# A nanobody interface on a YfbU family protein

The target, a YfbU family protein from Rhizobiaceae: MKLSQGEKLILMALAAEKDGKDELDLGFIRSAILSGNTWALTWELSGIPTDDVDPAIAEETADILSMWSYIEHSVRQLPAEQKEKIQKDAYPFKLEFSGFDGNNDAHYGVASFMIKDMGRFEEFRDRPLNSHTQSSLPSYRRMLPIYKEEMHNKGFSSSSSLTADSILKIVMPE

The starting binder, a nanobody (VHH): QVQLVETGGGLVQPGGSLRLSCTASGWLGHVRMMTWYRQAPGKQRELVAVIFTKDDFTNYTDSVRGRFTISRDNTKNMVYLQMNSLKPEDTAVYYCNVDNGGSWGQGTQVTVSS

The two are predicted to dock like this:
């Protein structure tokens, strides 16, 4: 959904009235409109964002979180001996979701909103979501097609989770 | 947040069948995982079945594999659990969930007894 800056202002004003938070000066807004000085709204209410996150970023964020949710689940299902082996074999690559780069990736803000505000992927709620590294997103993008392929191959198996070999194939470059 | 409503539970004899349905308050087209859980009295909620929506890949806990089938219908915003060859140990309250969300419905009671 795309909202104009005026539509965002209206929705924020309605939300503020319902919440009892007086974050918008409704008297000023009314005066500007009635006098035909709507230019003043952009000057005084400059905190209203003009940019929206591309929906494709939200789709990719959900794909990455779903992938990591299942990878981490599969690691937990491994016998203890296999867990130790896979940790050694994957080194230095992690078998846990490491977050997104909070400075450079729009995915950080989207993931935070999905988890904390929308209540999705609750296993990540209390974990750091900022990786503090630019290499996380490129790695996840490399992993996604391999993950999809391994999920298809698993469709011929009776296993309830990814095998150690599949996990390594997804996580490791090449 | 998505609100979930489970229906289709009931009393059935061993060997019988039931079809559970799950409806959601929001559009499920963006959801990546849909799951069924169950909770018997005095036990923890356990995973029963999962479907991954991008490829419709399904997986099941071992005790229901071959007897239960999870499916979905995005046009009706629905998730289903077809339960065949029901056993007394399948007696539980059944819950659906999406993307491991923290919000749960009331569930639907399934009772298998003679």
């Amino acid at each position: 959904m795309k909202l104009s800056q005026g539509e965002k202002l209206i929705l924020m004003a309605l939300a503020a009235e319902k919440d009892g938070k007086d974050e918008l000066d409704l008297g000023f807004i009314r005066s500007a409109i009635l006098s035909g000085n709507t230019w003043a709204l952009t000057w005084e209410l400059s905190g209203i964002p003009t940019d929206d996150v591309d929906p494709a970023i939200a789709e990719e964020t959900a794909d990455i979180l779903s992938m990591w949710s299942y990878i981490e689940h599969s690691v937990r299902q491994l016998p203890a001996e296999q867990k130790e082996k896979i940790q050694k074999d994957a080194y230095p690559f992690k078998l846990e979701f490491s977050g997104f780069d909070g400075n450079n990736d729009a995915h950080y803000g989207v993931a935070s909103f999905m988890i904390k505000d929308m209540g999705r992927f609750e296993e990540f709620r209390d974990r750091p979501l900022n990786s503090h590294t630019q290499s996380s997103l490129p790695s996840y993008r490399r992993m996604l097609p391999i993950y999809k392929e391994e999920m298809h191959n698993k469709g011929f198996s009776s296993s309830s989770s990814l095998t150690a070999d599949s996990i390594l194939k997804i996580v490791m470059p090449e | 947040q998505v609100q979930l409503v489970e229906t289709g539970g009931g009393l059935v004899q061993p060997g019988g069948s039931l079809r559970l349905s799950c409806t959601a308050s929001g559009w499920l087209g963006h959801v990546r995982m849909m799951t069924w859980y169950r909770q018997a009295p005095g036990k923890q909620r356990e995973l029963v079945a999962v479907i991954f929506t991008k490829d419709d890949f399904t997986n099941y806990t071992d005790s229901v594999r071959g007897r239960f089938t999870i499916s979905r219908d995005n046009t009706k915003n629905m998730v289903y659990l077809q339960m065949n060859s029901l056993k007394p140990e399948d007696t539980a309250v059944y819950y659906c969930n999406v993307d491991n969300g923290g919000s749960w419905g009331q569930g639907t009671q399934v009772t298998v007894s003679s």

Residues are numbered sequentially along each chain, not by an antibody scheme. All structures and binding effects described here came from computation, and none was measured.

In the starting model, the nanobody's three complementarity-determining regions (CDRs) met a site made of helices and loops. In CDR1, Arg32 formed salt bridges with target Glu59 and Asp63. In CDR2, Lys54 also paired with target Asp63, Phe52 rested against target Tyr70 and Met151, and Asp55 and Phe57 lay along the target's Lys148 to Gly155 stretch. In CDR3, Asp99, Asn100 and Gly102 followed the target segment from Gly119 to Glu123. Each mutant was made from, and compared with, the best design up to that point, called the current lead.

## The CDR2 face

Introducing Phe52Trp into the starting binder lowered its predicted affinity for the target. The phenylalanine had made nonpolar contact with target Tyr70 and Met151, whereas the mutant could not be placed reliably on the target. The larger indole ring may have fitted that surface less well, although no dependable contacts were available to confirm this.

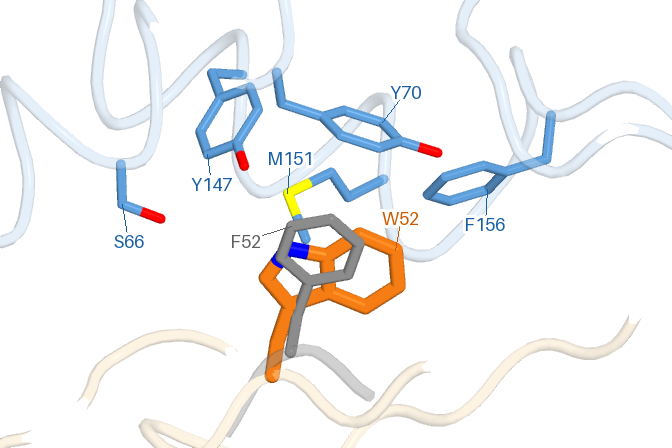
Phe52Trp, with the old side chain in gray, the new one in orange, and target residues including Tyr70 and Met151 in blue. These views use one predicted model apiece and draw its polar contacts as dashes; the description keeps to bonds found in a majority of the models.

Asn59Arg amounted to a predicted upgrade to binding, and this mutant became the current lead. The asparagine had hydrogen-bonded to target Tyr70 and to the backbone of Ser159 and Ser160. Arginine gave up those bonds and lay against target Phe156 and Ser160. Elsewhere, binder Leu47 came to rest on target His73, and binder Tyr60 formed a main-chain hydrogen bond with target Ser160. The longer side chain and these neighboring gains apparently outweighed the loss.

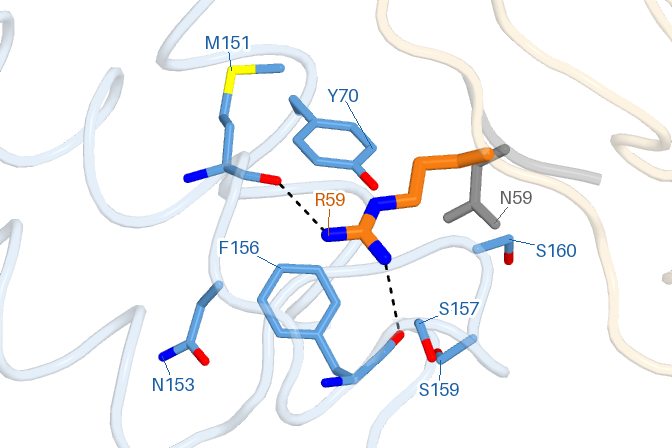
Asn59Arg, shown with target Tyr70, Met151, Phe156, Ser159 and Ser160.

When the binder underwent Phe52Leu, its complex with the target was predicted to form far less readily. The ring's contacts with target Tyr70 and Met151 gave way to a model with no well-defined binding mode. Leucine is hydrophobic but smaller and branched, which suggested that this position needed a particular shape as well as nonpolar character.

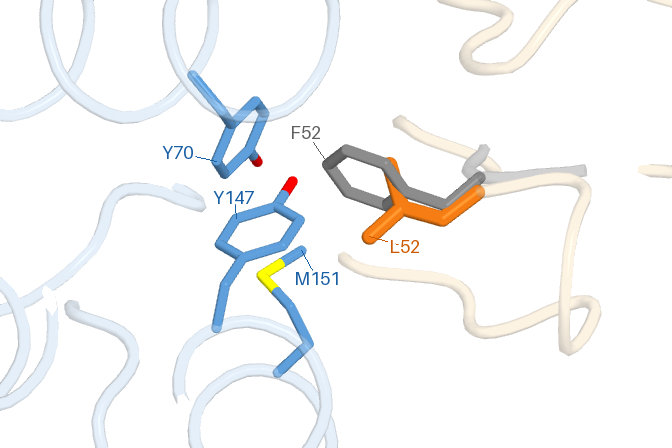
Phe52Leu, shown with target Tyr70, Tyr147 and Met151.

## CDR1 and CDR3 at the acidic patches

What followed His30Phe was a steep decline in modelled binding. The histidine, in CDR1, had hydrogen-bonded to target Glu59, and the mutant's position on the target was uncertain. Phenylalanine cannot make that bond, and its larger, nonpolar ring may have been hard to accommodate beside a charged surface.

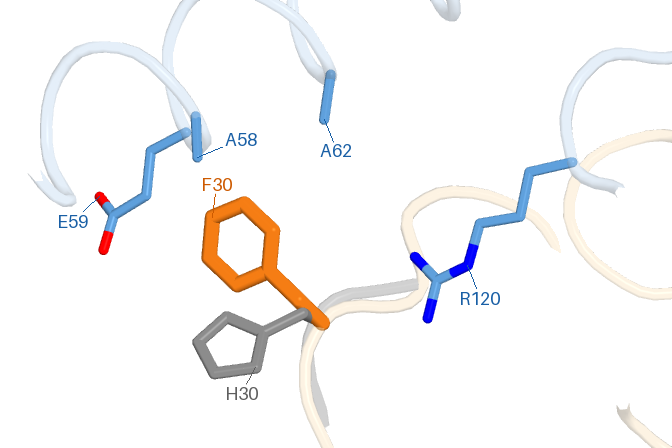
His30Phe, shown with target Ala58, Glu59, Ala62 and Arg120.

Once Arg32Ile was in the sequence, computed affinity was lower. Besides its salt bridges with target Glu59 and Asp63, the arginine had bonded to the Glu59 backbone and lain across Ala62 and Ser66. Isoleucine kept only the contact with target Ala62. Binder His30 also lost its bond to target Glu59, while binder Arg59 and Asp99 lost their packing against target Ser160 and Phe121, respectively. A short hydrocarbon seemed a poor substitute for a long cation on this acidic helix.

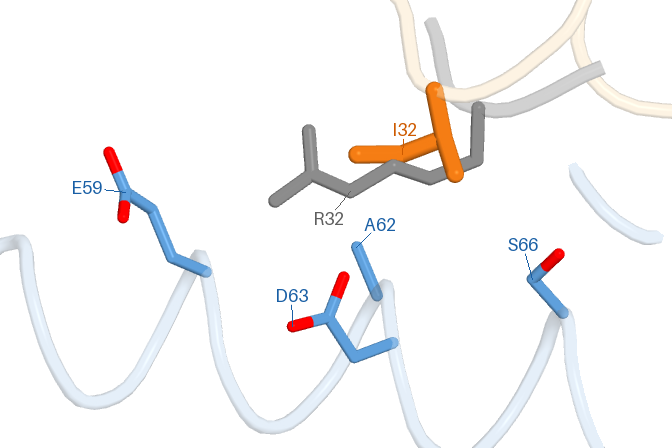
Arg32Ile, shown with target Glu59, Ala62, Asp63 and Ser66.

The Asn100Lys mutation was expected to leave the nanobody much less able to bind. In CDR3, the asparagine had hydrogen-bonded to target Ser69 and Glu123 while its main chain paired with that of Glu122. With lysine, no trustworthy complex emerged. Nearby target glutamates might seem to invite a positive charge, but lysine probably could not reproduce the geometry of a short amide that both donates and accepts hydrogen bonds.

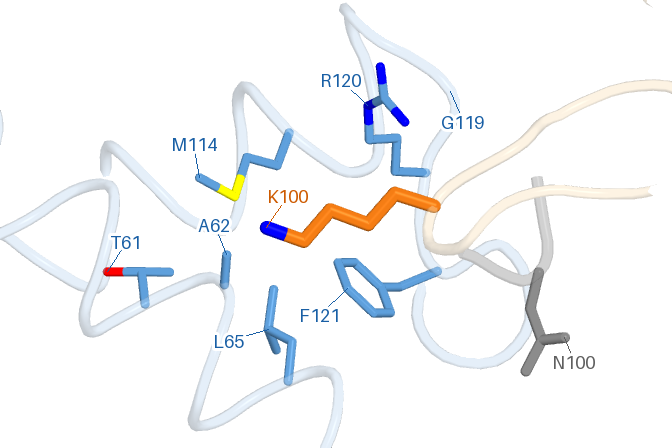
Asn100Lys laid onto the earlier design's pose, with target Ala62, Leu65, Met114, Arg120 and Phe121.

Introducing His30Gly raised the binder's predicted affinity, and the mutation was carried forward. The histidine's bond to target Glu59 disappeared, and glycine only grazed target Ala62 and Arg120. However, the main chain at binder Trp27 and Gly29 gained hydrogen bonds to target Arg120. Removing the side chain plausibly let CDR1 settle against that arginine. It also suggested that phenylalanine had suffered more from its bulk than from the missing bond.

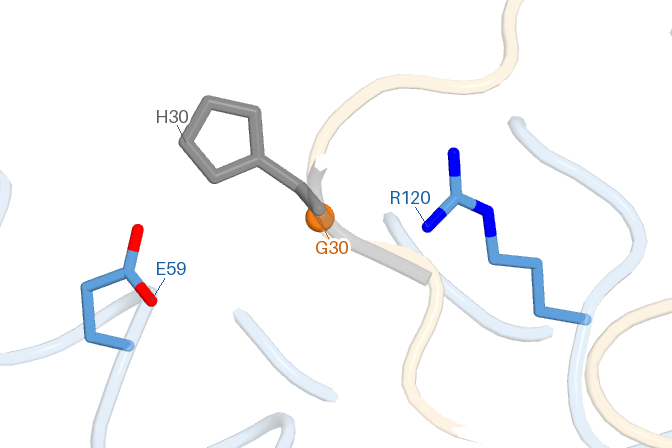
His30Gly, shown with target Glu59 and Arg120.

Asn100Gly counted as a downgrade to predicted binding. The asparagine's bonds to target Ser69, Glu122 and Glu123 were replaced by faint contact with Phe121 through Glu123. Binder Asp99 also lost its salt bridge and packing with target Arg120, and binder Gly102 lost its main-chain bond to target Gly119. The asparagine thus appeared to hold its CDR3 neighbors in register as well as making bonds of its own.

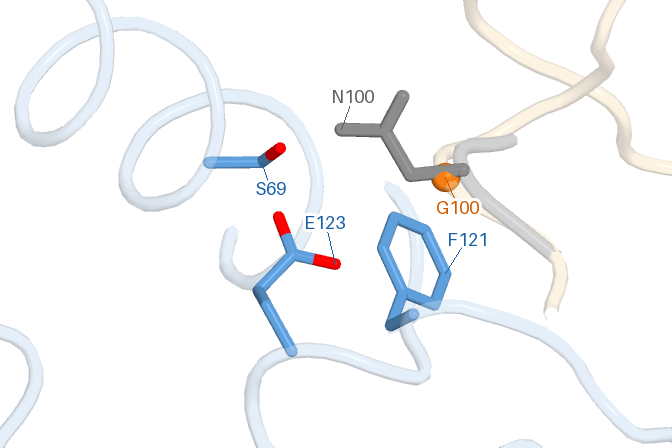
Asn100Gly, shown with target Ser69, Phe121 and Glu123.

## CDR3 along the target's Arg120 loop

With Asp99Tyr in the binder, the complex was computed to form much less readily. The aspartate had made a salt bridge with target Arg120, nestled against Arg120 and Phe121, and paired with the Phe121 backbone. The tyrosine mutant had no dependable placement. Loss of the negative charge, the bulk of the ring, or both could have been responsible.

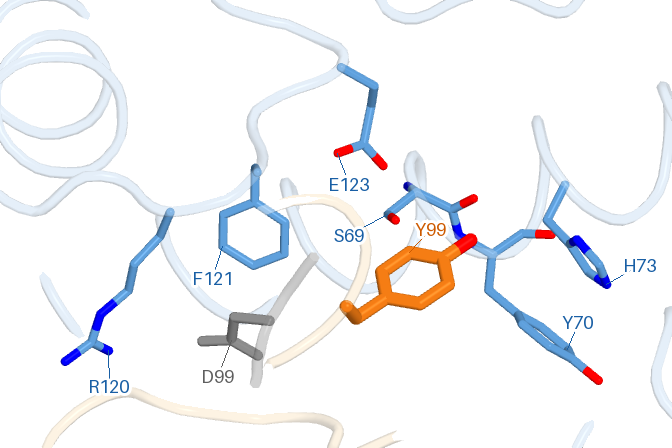
Asp99Tyr laid onto the earlier design's pose, with target Tyr70, His73, Arg120 and Phe121.

Gly101His brought an improvement in predicted binding and joined the current lead. Glycine had merely skimmed the target from Gly119 to Glu122. Histidine hydrogen-bonded to the backbone of target Met118 and leaned on Gly119. A position that had contributed little direct contact seemed to have room for a polar ring able to reach the target's main chain.

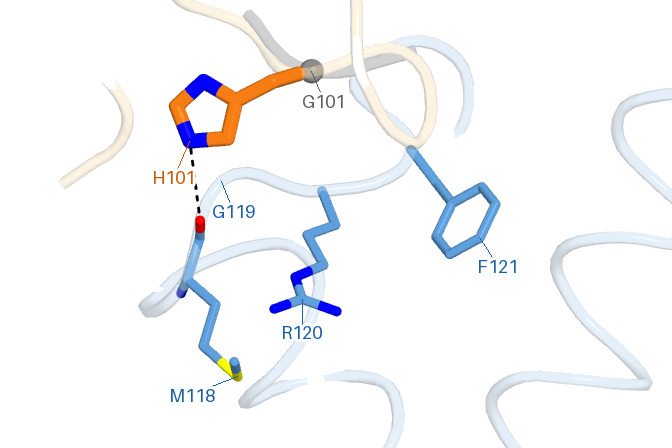
Gly101His, shown with target Met118, Gly119, Arg120 and Phe121.

Once Asp99Ile was in place, expected affinity was far lower. Aspartate had engaged target Arg120 and Phe121, but the isoleucine mutant gave no clear arrangement of the two proteins. Since an aromatic and an aliphatic replacement had both fared badly, the lost charge pairing was a likely common cause, although both were also larger than aspartate.

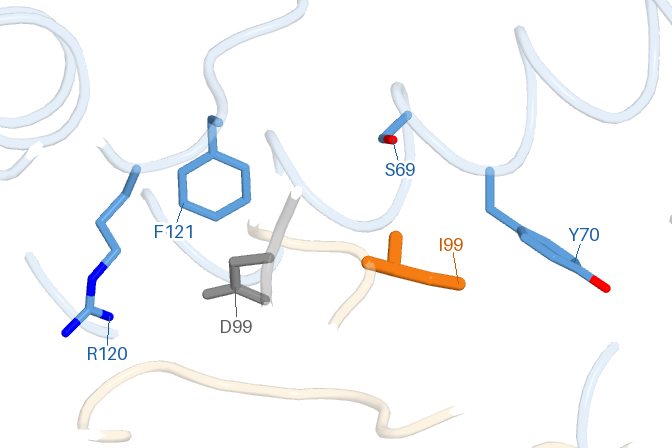
Asp99Ile, shown with target Ser69, Tyr70, Arg120 and Phe121.

## Binder position 52 and the CDR1 loop

The Phe52Tyr mutant was predicted to be far less able to bind the target. Phenylalanine had sat against target Tyr70 and Met151, and with tyrosine the binding mode became uncertain. The two residues differ only by a hydroxyl group, which may have been crowded or buried without a hydrogen-bonding partner.

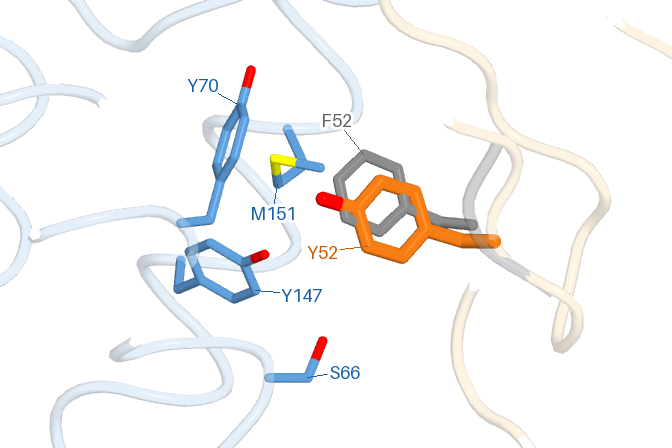
Phe52Tyr, shown with target Ser66, Tyr70, Tyr147 and Met151.

Introducing Gly29His into CDR1 lowered the modelled affinity. Histidine preserved the glycine's main-chain bond to target Arg120. Binder Gly30 even gained a similar bond, and binder Met33 came into contact with target Phe121. These contacts did not explain the decline, though the loop may have favored a backbone shape more easily adopted by glycine.

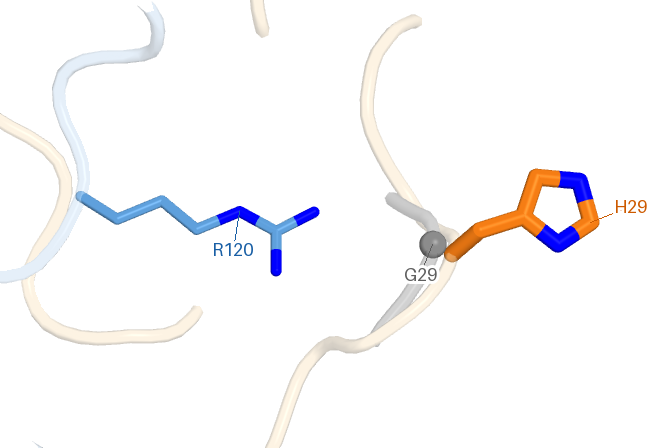
Gly29His, shown with target Arg120.

Val31Ile/Met34Arg was best regarded as roughly neutral for predicted binding, and the current lead stayed as it was. Valine had only brushed target Arg120, whereas isoleucine made fuller contact with it. Binder position 34 had no consistent partner on the target as either methionine or arginine. Because these CDR1 mutations came together, two negligible effects could not be distinguished from opposing ones.

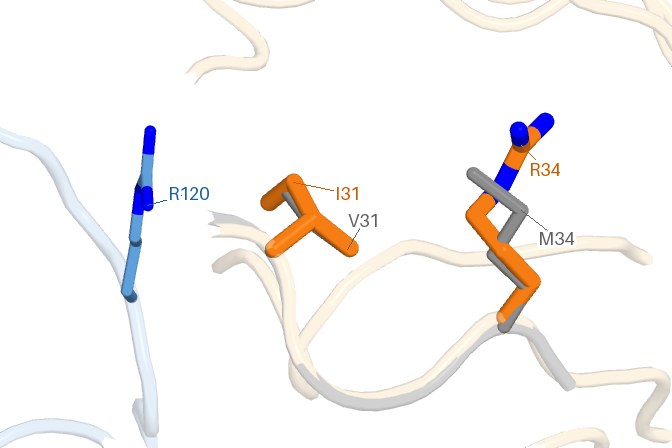
Val31Ile/Met34Arg, shown with target Arg120.

When the binder underwent Gly29Pro, the complex was expected to form far less readily. The glycine's main-chain bond to target Arg120 vanished, and proline found no lasting contact. A new backbone bond from binder Gly30 to that arginine did not compensate. Proline restricts the main chain and lacks an amide hydrogen, so this result, like the milder one with histidine, was consistent with a need for glycine's flexibility.

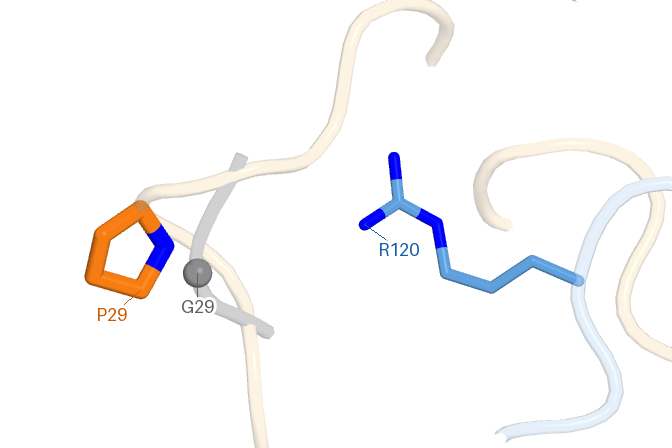
Gly29Pro, shown with target Arg120.

## CDR2 around target Met151

The reversion Arg59Asn produced a decline in computed binding. In the current lead, the arginine lay against target Tyr70 and Ser160 and hydrogen-bonded to the backbone of Met151. Asparagine bonded to target Tyr70 and still touched Ser160, but lacked the link to Met151. The comparison agreed with the forward mutation and suggested that reach mattered here.

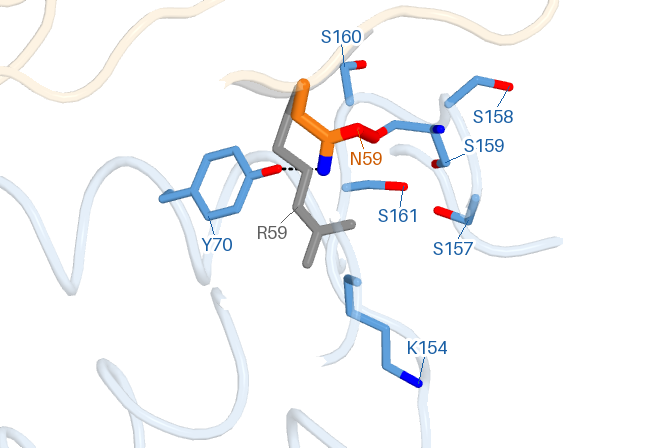
Arg59Asn, shown with target Tyr70, Lys154 and Ser157 through Ser161.

Once Asp55Leu/Phe57Val was in the sequence, predicted affinity was higher, and both mutations were kept. Aspartate had hydrogen-bonded to target His152. Leucine bonded to that histidine through its main chain and also packed against target Tyr147, Lys148 and Met151. Valine retained the phenylalanine's contacts with target Met151 and His152. Elsewhere, binder Met33 and Lys54 gained packing against target Phe121 and Asp63, respectively. Leucine plausibly suited the nonpolar parts of this helix, including the lysine's hydrocarbon stem, but neither mutation was tested alone, so the credit belonged to the pair.

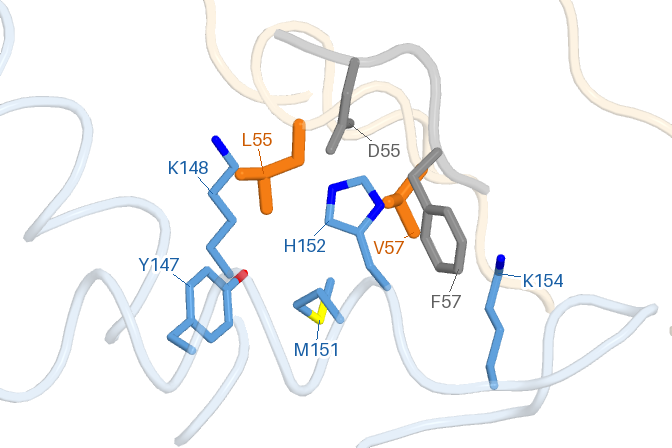
Asp55Leu/Phe57Val, shown with target Tyr147, Lys148, Met151 and His152.

Phe52Trp, made this time beside the altered CDR2 residues, was predicted to leave the nanobody less able to bind. Tryptophan now occupied a defined position against target Tyr70 and Met151, the same partners as phenylalanine. Binder Met33 gained contact with target Ser66, but binder Arg59 lost its packing against target Met151. The larger ring may have been accommodated at a neighbor's expense, and phenylalanine was retained.

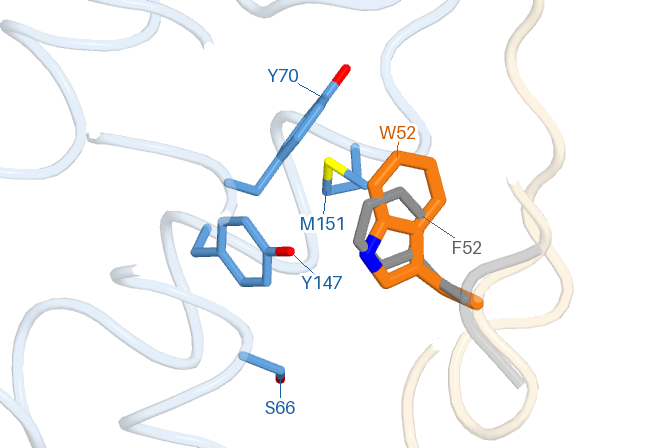
Phe52Trp, shown with target Ser66, Tyr70, Tyr147 and Met151.

## The interface as a whole

The best design of the series carried His30Gly/Asp55Leu/Phe57Val/Asn59Arg/Gly101His. Its predicted binding was far better than that of the starting nanobody, and its interface was modelled with confidence.

Its sequence: QVQLVETGGGLVQPGGSLRLSCTASGWLGGVRMMTWYRQAPGKQRELVAVIFTKLDVTRYTDSVRGRFTISRDNTKNMVYLQMNSLKPEDTAVYYCNVDNHGSWGQGTQVTVSS

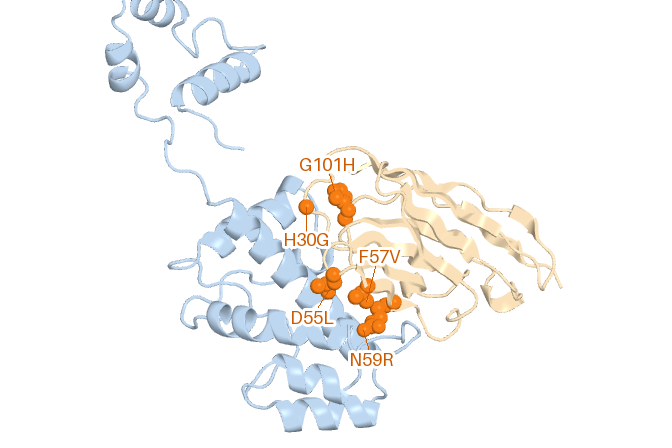
The whole final complex, with the target in pale blue, the binder in pale orange, and side chains that differ from the start as orange spheres.

The predictions favored a binder that matched each part of the site with its own chemistry. Opposite the target's acidic Glu59 and Asp63, they favored a long, positive side chain, binder Arg32, accompanied by the untested Lys54. Along the target's Met118 to Glu123 segment, they favored main-chain pairing supported by polar side chains in CDR3: an acid at 99 for target Arg120, a short amide at 100 for target Ser69 and Glu123, and histidine at 101 for the target backbone. Glycines at binder positions 29 and 30 were preferred, probably because they let the CDR1 backbone meet target Arg120.

Around target Tyr70 and Met151, the predictions favored phenylalanine at binder position 52, the long side chain of arginine at 59, and the aliphatic pair Leu55 and Val57. The changes to avoid, given the largest predicted losses, were leucine or tyrosine at 52, bulky uncharged residues at 99, lysine at 100, phenylalanine at 30 and proline at 29. Tryptophan at 52, histidine at 29, and the shorter replacements tried for binder Arg32, Arg59 and Asn100 were also disfavored, though less severely.